Q: The target is the bacterial histidine biosynthesis bifunctional protein HisIE, possibly just one domain: MPTIVIDDRTKQVLMMAYVNEESFNLSLKTRQTWFWSRSRKELWHKGATSGNTQQIVSIDIDCDEDTLLMKVIPAGPACHTGHTSCFYRTILPVANEEE

The starting binder is a nanobody: QVQLQESGGGLVQAGGSLRLSCAASGRTSGTFGMGWFRQAPGKEREFVAAIYLSVDYTNYADSVKGRFTISRDNAKNTVYLQMNSLKPEDTAVYYCAAKAFISSNRMSTYWGQGTQVTVSS

Co-folded model of the target and the binder:
């Protein structure tokens, strides 16, 4: 299941990853985000090595019941690049309105 | 694929107690939560209580805290709602619900048929 992670305090979208049944149950048990890597076919505990864990405040599901929203308190940057959010590169900037 | 069978509803005087049961059958693997909702005439269905099966968390609506207790059988196929100190405003049809993974990409909610609880003054 695709899973959107937002900062509960700032409401900033931090990252997106995937969750399966096992990673979801680990997330409930630990109150920290656990994901499923589809490419590596393995569980991963966000921030286990870096210390940049994400403490879960709440989990919502979308209207079609196929996408999760996790509200978290992050211990540090969500992106491995050091950025707070993984969404830091712009493809289409806010346009200047006409003069 | 999950079938839910409720029982234990009925008529009771205010201040009394009832215990609702919900037996789950069929394909119950992937179920991570079970709970109770209720619907009074002319009102929307509202949350009452939930239990999360993998982590033993319980959650209650404010209106029932301290009066209602949700629990589960050790066999994990049945949940109970113990309703104490019942009030006329608790009168409703009570529905059992189960939430489960139906695939790696989707959850689903399964509902029971409902059981009537009527609390007379």
């Amino acid at each position: 299941m695709p899973t959107i992670v937002i900062d509960d305090r700032t409401k900033q979208v931090l990252m997106m990853a995937y969750v399966n049944e096992e990673s979801f149950n680990l997330s409930l048990k630990t109150r920290q985000t656990w994901f499923w890597s589809r490419s590596r076919k393995e569980l991963w505990h966000k921030g286990a090595t870096s210390g940049n864990t994400q403490q879960i405040v709440s989990i919502d599901i979308d209207c079609d019941e196929d996408t999760l929203l996790m509200k978290v308190i992050p211990a540090g940057p969500a992106c491995h690049t050091g950025h707070t959010s993984c969404f830091y590169r712009t493809i289409l900037p806010v346009a200047n309105e006409e003069e | 694929q999950v079938q839910l069978q409720e029982s234990g509803g009925g008529l009771v005087q205010a201040g009394g107690s009832l215990r609702l049961s919900c037996a789950a059958s069929g394909r119950t693997s992937g179920t991570f939560g079970m709970g109770w909702f209720r619907q009074a005439p002319g009102k929307e269905r509202e949350f009452v209580a939930a239990i999360y099966l993998s982590v033993d968390y319980t959650n209650y609506a404010d209106s029932v805290k301290g009066r209602f207790t949700i629990s589960r059988d050790n066999a994990k196929n049945t949940v109970y709602l113990q309703m104490n100190s019942l009030k006329p405003e608790d009168t409703a049809v009570y529905y059992c619900a189960a939430k489960a993974f139906i695939s790696s990409n989707r959850m689903s909610t399964y509902w029971g048929q409902g059981t009537q609880v009527t609390v007379s003054s």

How does it sit?

A: All structures and binding outcomes here are computed, not measured. Numbering is sequential along each chain, not by an antibody scheme.

The binder's CDR3 loop makes most of the contacts. Its Phe101 and Met107 share target Met1 and Phe24, with Met107 also reaching Ile61 and Leu68. Binder Lys99 and Arg106 form salt bridges with target Glu65 and Asp66, respectively. From CDR1 and CDR2, Phe32 and Val55 rest against the target helix carrying Phe24, Leu28 and Lys29.

Q: What does Gly30Asn do in the binder's CDR1?

A: It ranks lower than the start. Gly30 only grazes target Glu21, and with asparagine no reliable binding position emerges. The loop may need glycine's flexibility or small size.

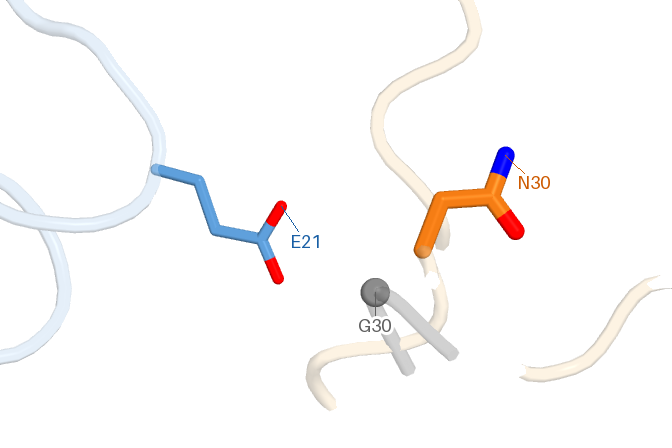
Gly30Asn beside target Glu21, with the old side chain gray, the new one orange and target residues blue. In every panel, a dashed line is a polar contact in that particular model; a bond that most other predictions lack is treated as absent in the text.

Q: And Phe101Trp, in CDR3?

A: Computed binding goes up, making this the current lead. Tryptophan keeps phenylalanine's contacts with target Met1, Asn20, Glu21 and Phe24 and adds Val19. Its larger ring system probably covers this patch more fully.

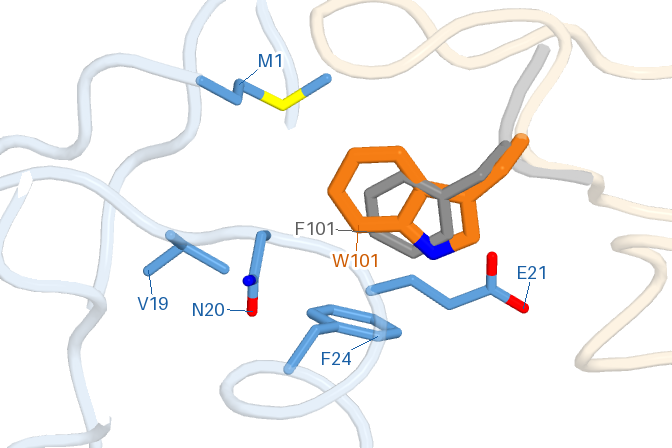
Phe101Trp with target Met1, Val19, Asn20, Glu21 and Phe24.

Q: What about Ser104Arg with Asn105Gln, further along CDR3?

A: The pair scores below the current lead. There, Ser104 brushes target Met1 and Val19, while Asn105 hydrogen-bonds to Met1's backbone. With both side chains lengthened, the binder's placement becomes uncertain, and neither change can be singled out.

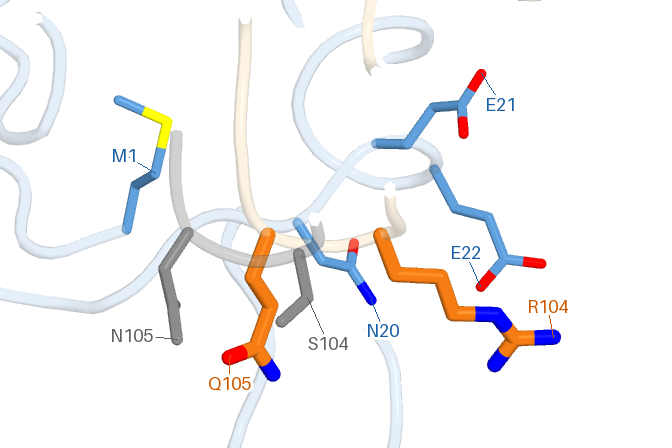
Ser104Arg and Asn105Gln near target Met1, Asn20, Glu21 and Glu22.

Q: How do Tyr57Asp in CDR2 and Lys99Trp in CDR3 fare together?

A: They are predicted to strengthen binding, and both carry forward. Tyr57 hardly meets target Arg31, whereas the negative aspartate forms a salt bridge with it. Trp99 gives up lysine's bridge to target Glu65 and makes no stable contact, while binder Val55 gains target Asn25. The new charge pair is a plausible cause, but neither change is tested alone.

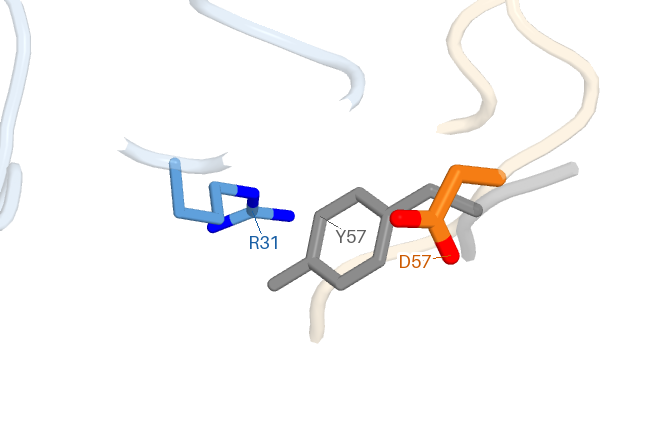
Tyr57Asp beside target Arg31.

Q: What happens with Met107Phe, in CDR3?

A: It ranks higher and becomes the current lead. Both side chains touch target Met1, Phe24, Ile61 and Leu68, but a rigid ring may fill this hydrophobic patch better. Binder Phe32 also gains target Leu28, and binder Asn105 gains contact with Asn20 and a backbone hydrogen bond to Met1.

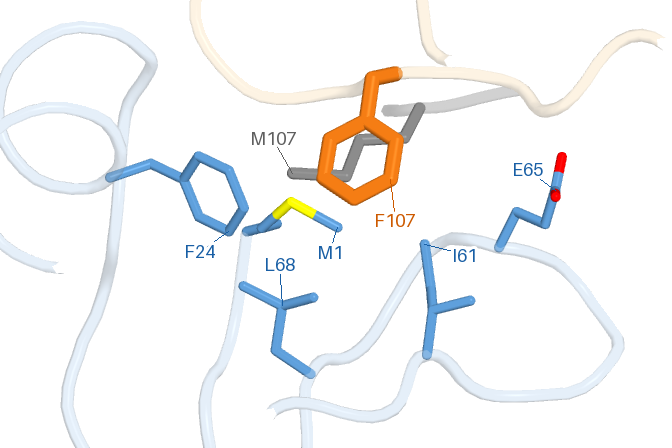
Met107Phe with target Met1, Phe24, Ile61, Glu65 and Leu68.

Q: And Phe32Tyr in CDR1 with Trp101Ile?

A: Computed binding drops sharply. In the current lead, Phe32 lies against target Phe24 and Leu28, and Trp101 against Asn20, Glu21 and Phe24. The variant has no dependable placement. The added hydroxyl, the lost rings or both could be responsible.

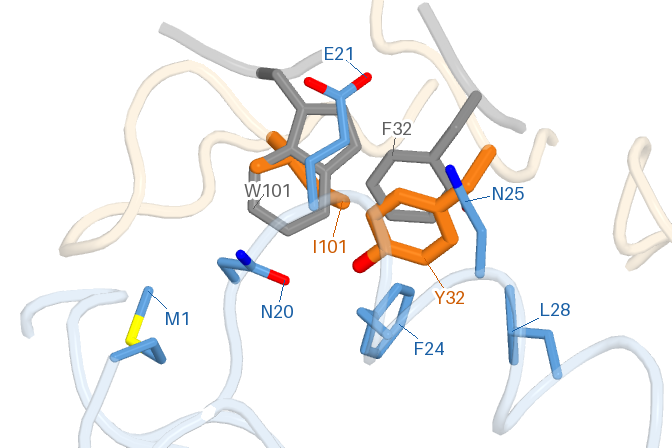
Phe32Tyr and Trp101Ile near target Glu21, Phe24 and Leu28.

Q: What about leucine twice, Phe32Leu and Phe107Leu?

A: This design ranks lower. Leu32 keeps target Phe24 but loses Leu28, and Leu107 keeps Met1 and Ile61 but loses Phe24 and Leu68. Binder Asn105 also lets go of Met1 and Asn20. Leucine is hydrophobic too, but seems to lack the reach.

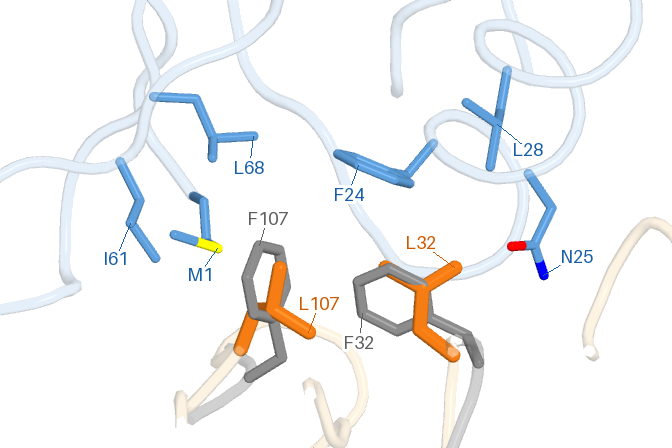
Phe32Leu and Phe107Leu with target Met1, Phe24, Leu28, Ile61 and Leu68.

Q: And Phe107Leu alone?

A: It is expected to hurt. The same contacts vanish at binder positions 107 and 105, along with Arg106's hydrogen bond to the backbone of target Asp64. Methionine and phenylalanine both span the patch, and the shorter, branched leucine apparently cannot. This change suffices for a loss, leaving the effect of Phe32Leu unresolved.

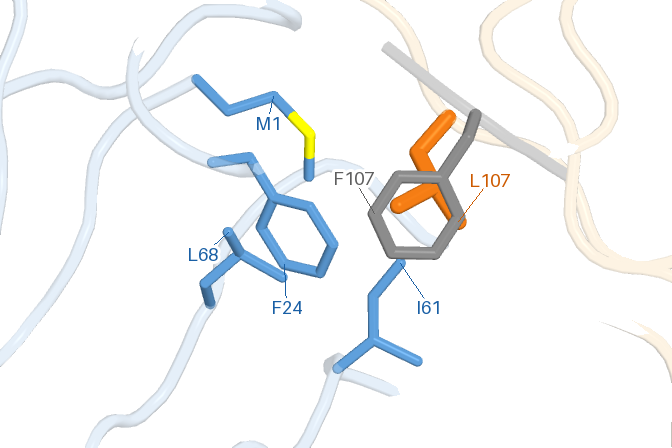
Phe107Leu with target Met1, Phe24, Ile61 and Leu68.

Q: How does Thr58Ile in CDR2 do with Phe107Gly?

A: It scores far below the current lead, with no trustworthy arrangement of the complex. Thr58 only skims target Arg31, whereas glycine removes the ring that meets Met1, Phe24, Ile61 and Leu68. That makes Phe107Gly the likelier cause, though it is not isolated.

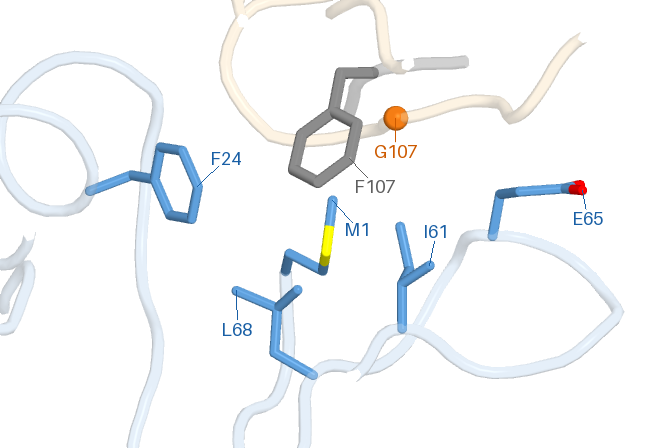
Phe107Gly with target Met1, Phe24, Ile61, Glu65 and Leu68.

Q: What does Ser108Asn do in CDR3?

A: Computed binding is about level, so the current lead stays. Either polar side chain only grazes target Glu65. Binder Arg106 gains contact with target Asp66, without evident benefit.

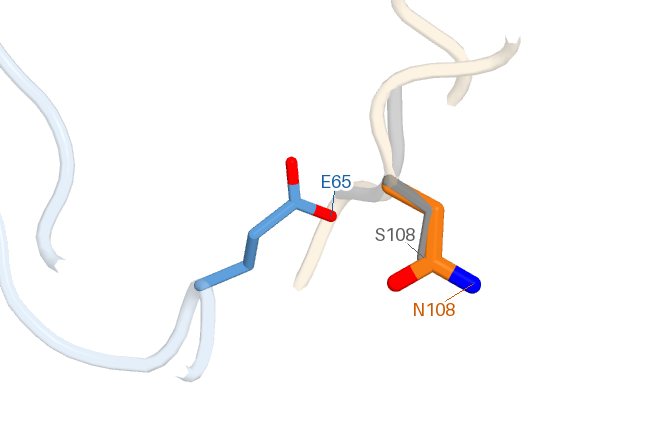
Ser108Asn beside target Glu65.

Q: And Trp101Met?

A: It is predicted to weaken binding greatly. Methionine still touches target Asn20, Glu21 and Phe24, but binder Phe32 loses target Leu28. Backbone hydrogen bonds also rearrange: binder Ser104 switches from target Glu21 to Met1, Asn105 loses Met1, and Phe107 gains Glu65. A broad ring may brace the loop in a way a flexible chain cannot.

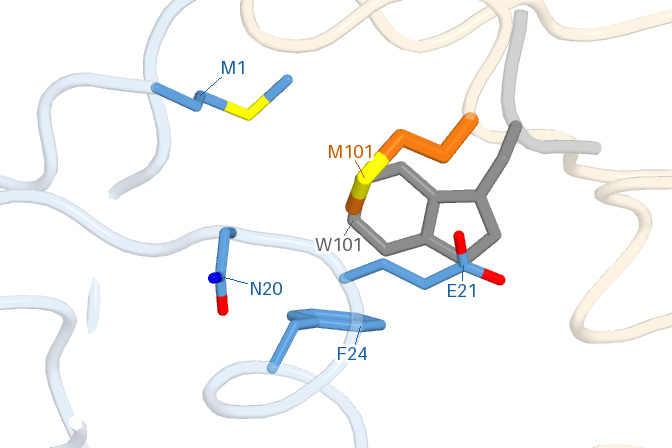
Trp101Met with target Met1, Asn20, Glu21 and Phe24.

Q: What about Ser104Arg with Ser108Lys?

A: The ranking hardly moves, and neither is kept. Position 104 retains its backbone hydrogen bond to target Glu21, and 108 still just brushes Glu65. Neither positive charge forms a salt bridge. This casts suspicion on Asn105Gln in the earlier pair, although the surrounding sequence now differs.

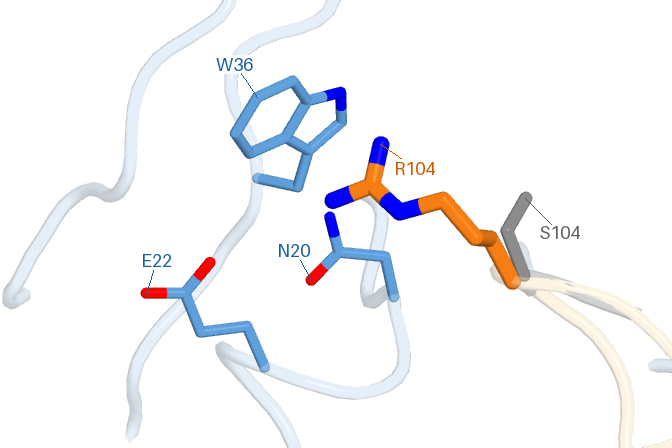
Ser104Arg near target Asn20, Glu22 and Trp36.

Q: How does Asn59Gln, in CDR2, compare?

A: It scores about the same. The longer amide, like the shorter, makes only glancing contact with target Arg31.

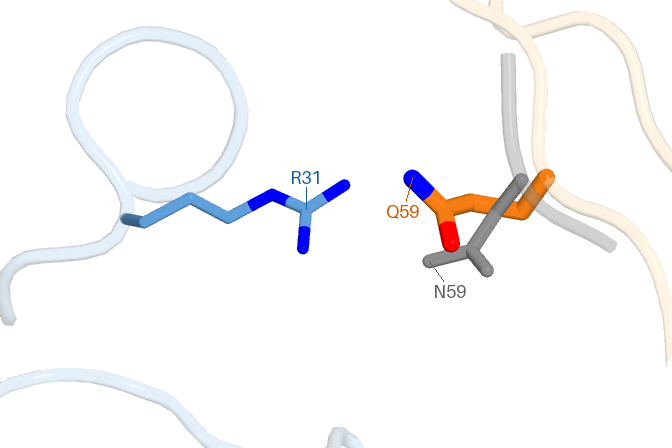
Asn59Gln beside target Arg31.

Q: And Phe32His with Asn59Asp?

A: Computed binding falls steeply, and no convincing placement remains. Histidine puts a more polar ring where Phe32 meets hydrophobic target Phe24 and Leu28, which may explain it. Asn59 is only at the fringe of target Arg31, but a cost from its new charge cannot be excluded.

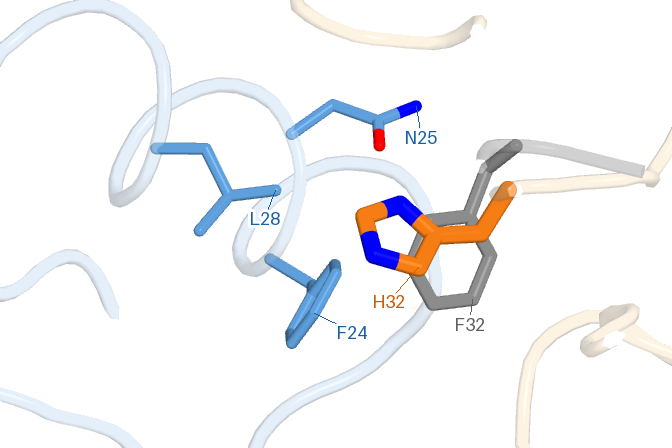
Phe32His with target Phe24, Asn25 and Leu28.

Q: What happens with Arg106Tyr, in CDR3?

A: It ranks about level and is not kept. Arginine's hydrogen bonds to the backbone of target Asp64 and Glu65 give way to tyrosine lying against Met1 and Asp66, while binder Asn105 loses target Asn20. The gains and losses may cancel.

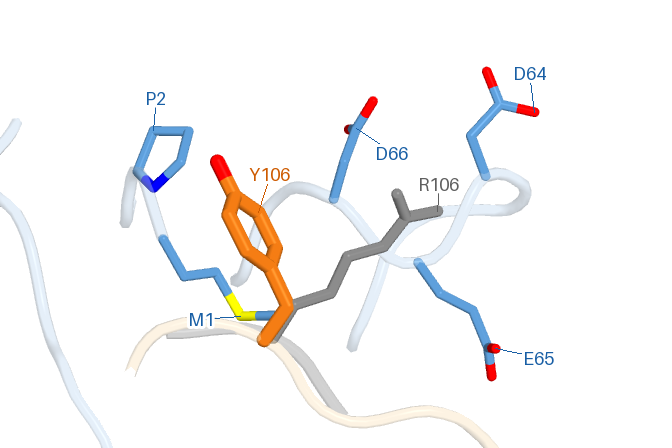
Arg106Tyr with target Met1, Asp64, Glu65 and Asp66.

Q: What about Tyr52Asn, in CDR2?

A: It is expected to hurt badly. Tyr52 has only slight contact with target Leu28, and asparagine actually sits against it more fully. However, binder Val55 loses Leu28, and the hydrogen bonds from binder Ser54 to target Asn25 and binder Asn105 to target Met1 disappear. The tyrosine may support the surrounding loops.

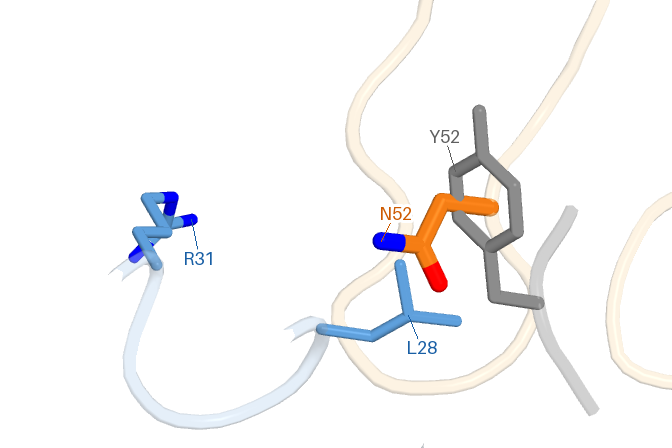
Tyr52Asn near target Leu28 and Arg31.

Q: And Ser104Tyr?

A: Computed binding is essentially unchanged, so the current lead stands. The hydrogen bond to target Glu21 persists, and since it joins two backbones, the side chain probably matters little.

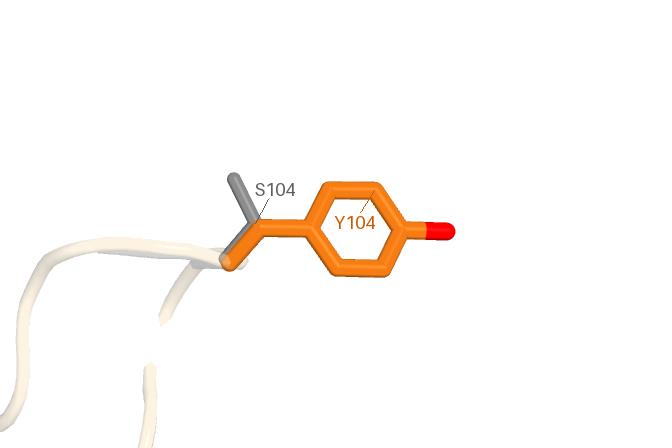
Ser104Tyr, with no target residue close enough to draw.

Q: Which design is best overall?

A: The one carrying Tyr57Asp, Lys99Trp, Phe101Trp and Met107Phe. It ranks far higher than the start, although its predicted interface is only moderately confident.

Its sequence is: QVQLQESGGGLVQAGGSLRLSCAASGRTSGTFGMGWFRQAPGKEREFVAAIYLSVDDTNYADSVKGRFTISRDNAKNTVYLQMNSLKPEDTAVYYCAAWAWISSNRFSTYWGQGTQVTVSS

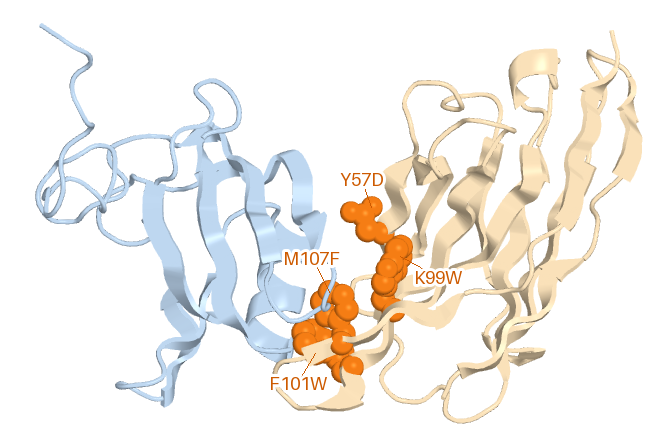
The final complex, with the target pale blue, the binder pale orange and the changed side chains as orange spheres.

Q: What does this target want from a binder?

A: The predictions favor large aromatic side chains around target Phe24. Binder position 101 does best with tryptophan against target Asn20, Glu21 and Phe24, and 107 with phenylalanine spanning Met1, Phe24, Ile61 and Leu68. Binder Phe32 adds cover over Phe24 and Leu28. Every design replacing it ranks lower, though always with a second change.

In CDR2, they favor keeping Tyr52, apparently as support for Ser54 and Val55 along the target helix. Asp57, facing target Arg31, is favored as a pair with Trp99. In CDR3, binder Asn105 and Thr109 supply hydrogen bonds to target Met1 and Glu65, while positions 104, 106 and 108 tolerate the alternatives tried on the best design, without gain.

The predictions argue against non-aromatic side chains at 101, short ones at 107, and asparagine at 30 or 52. Even a residue with little target contact can be costly to replace.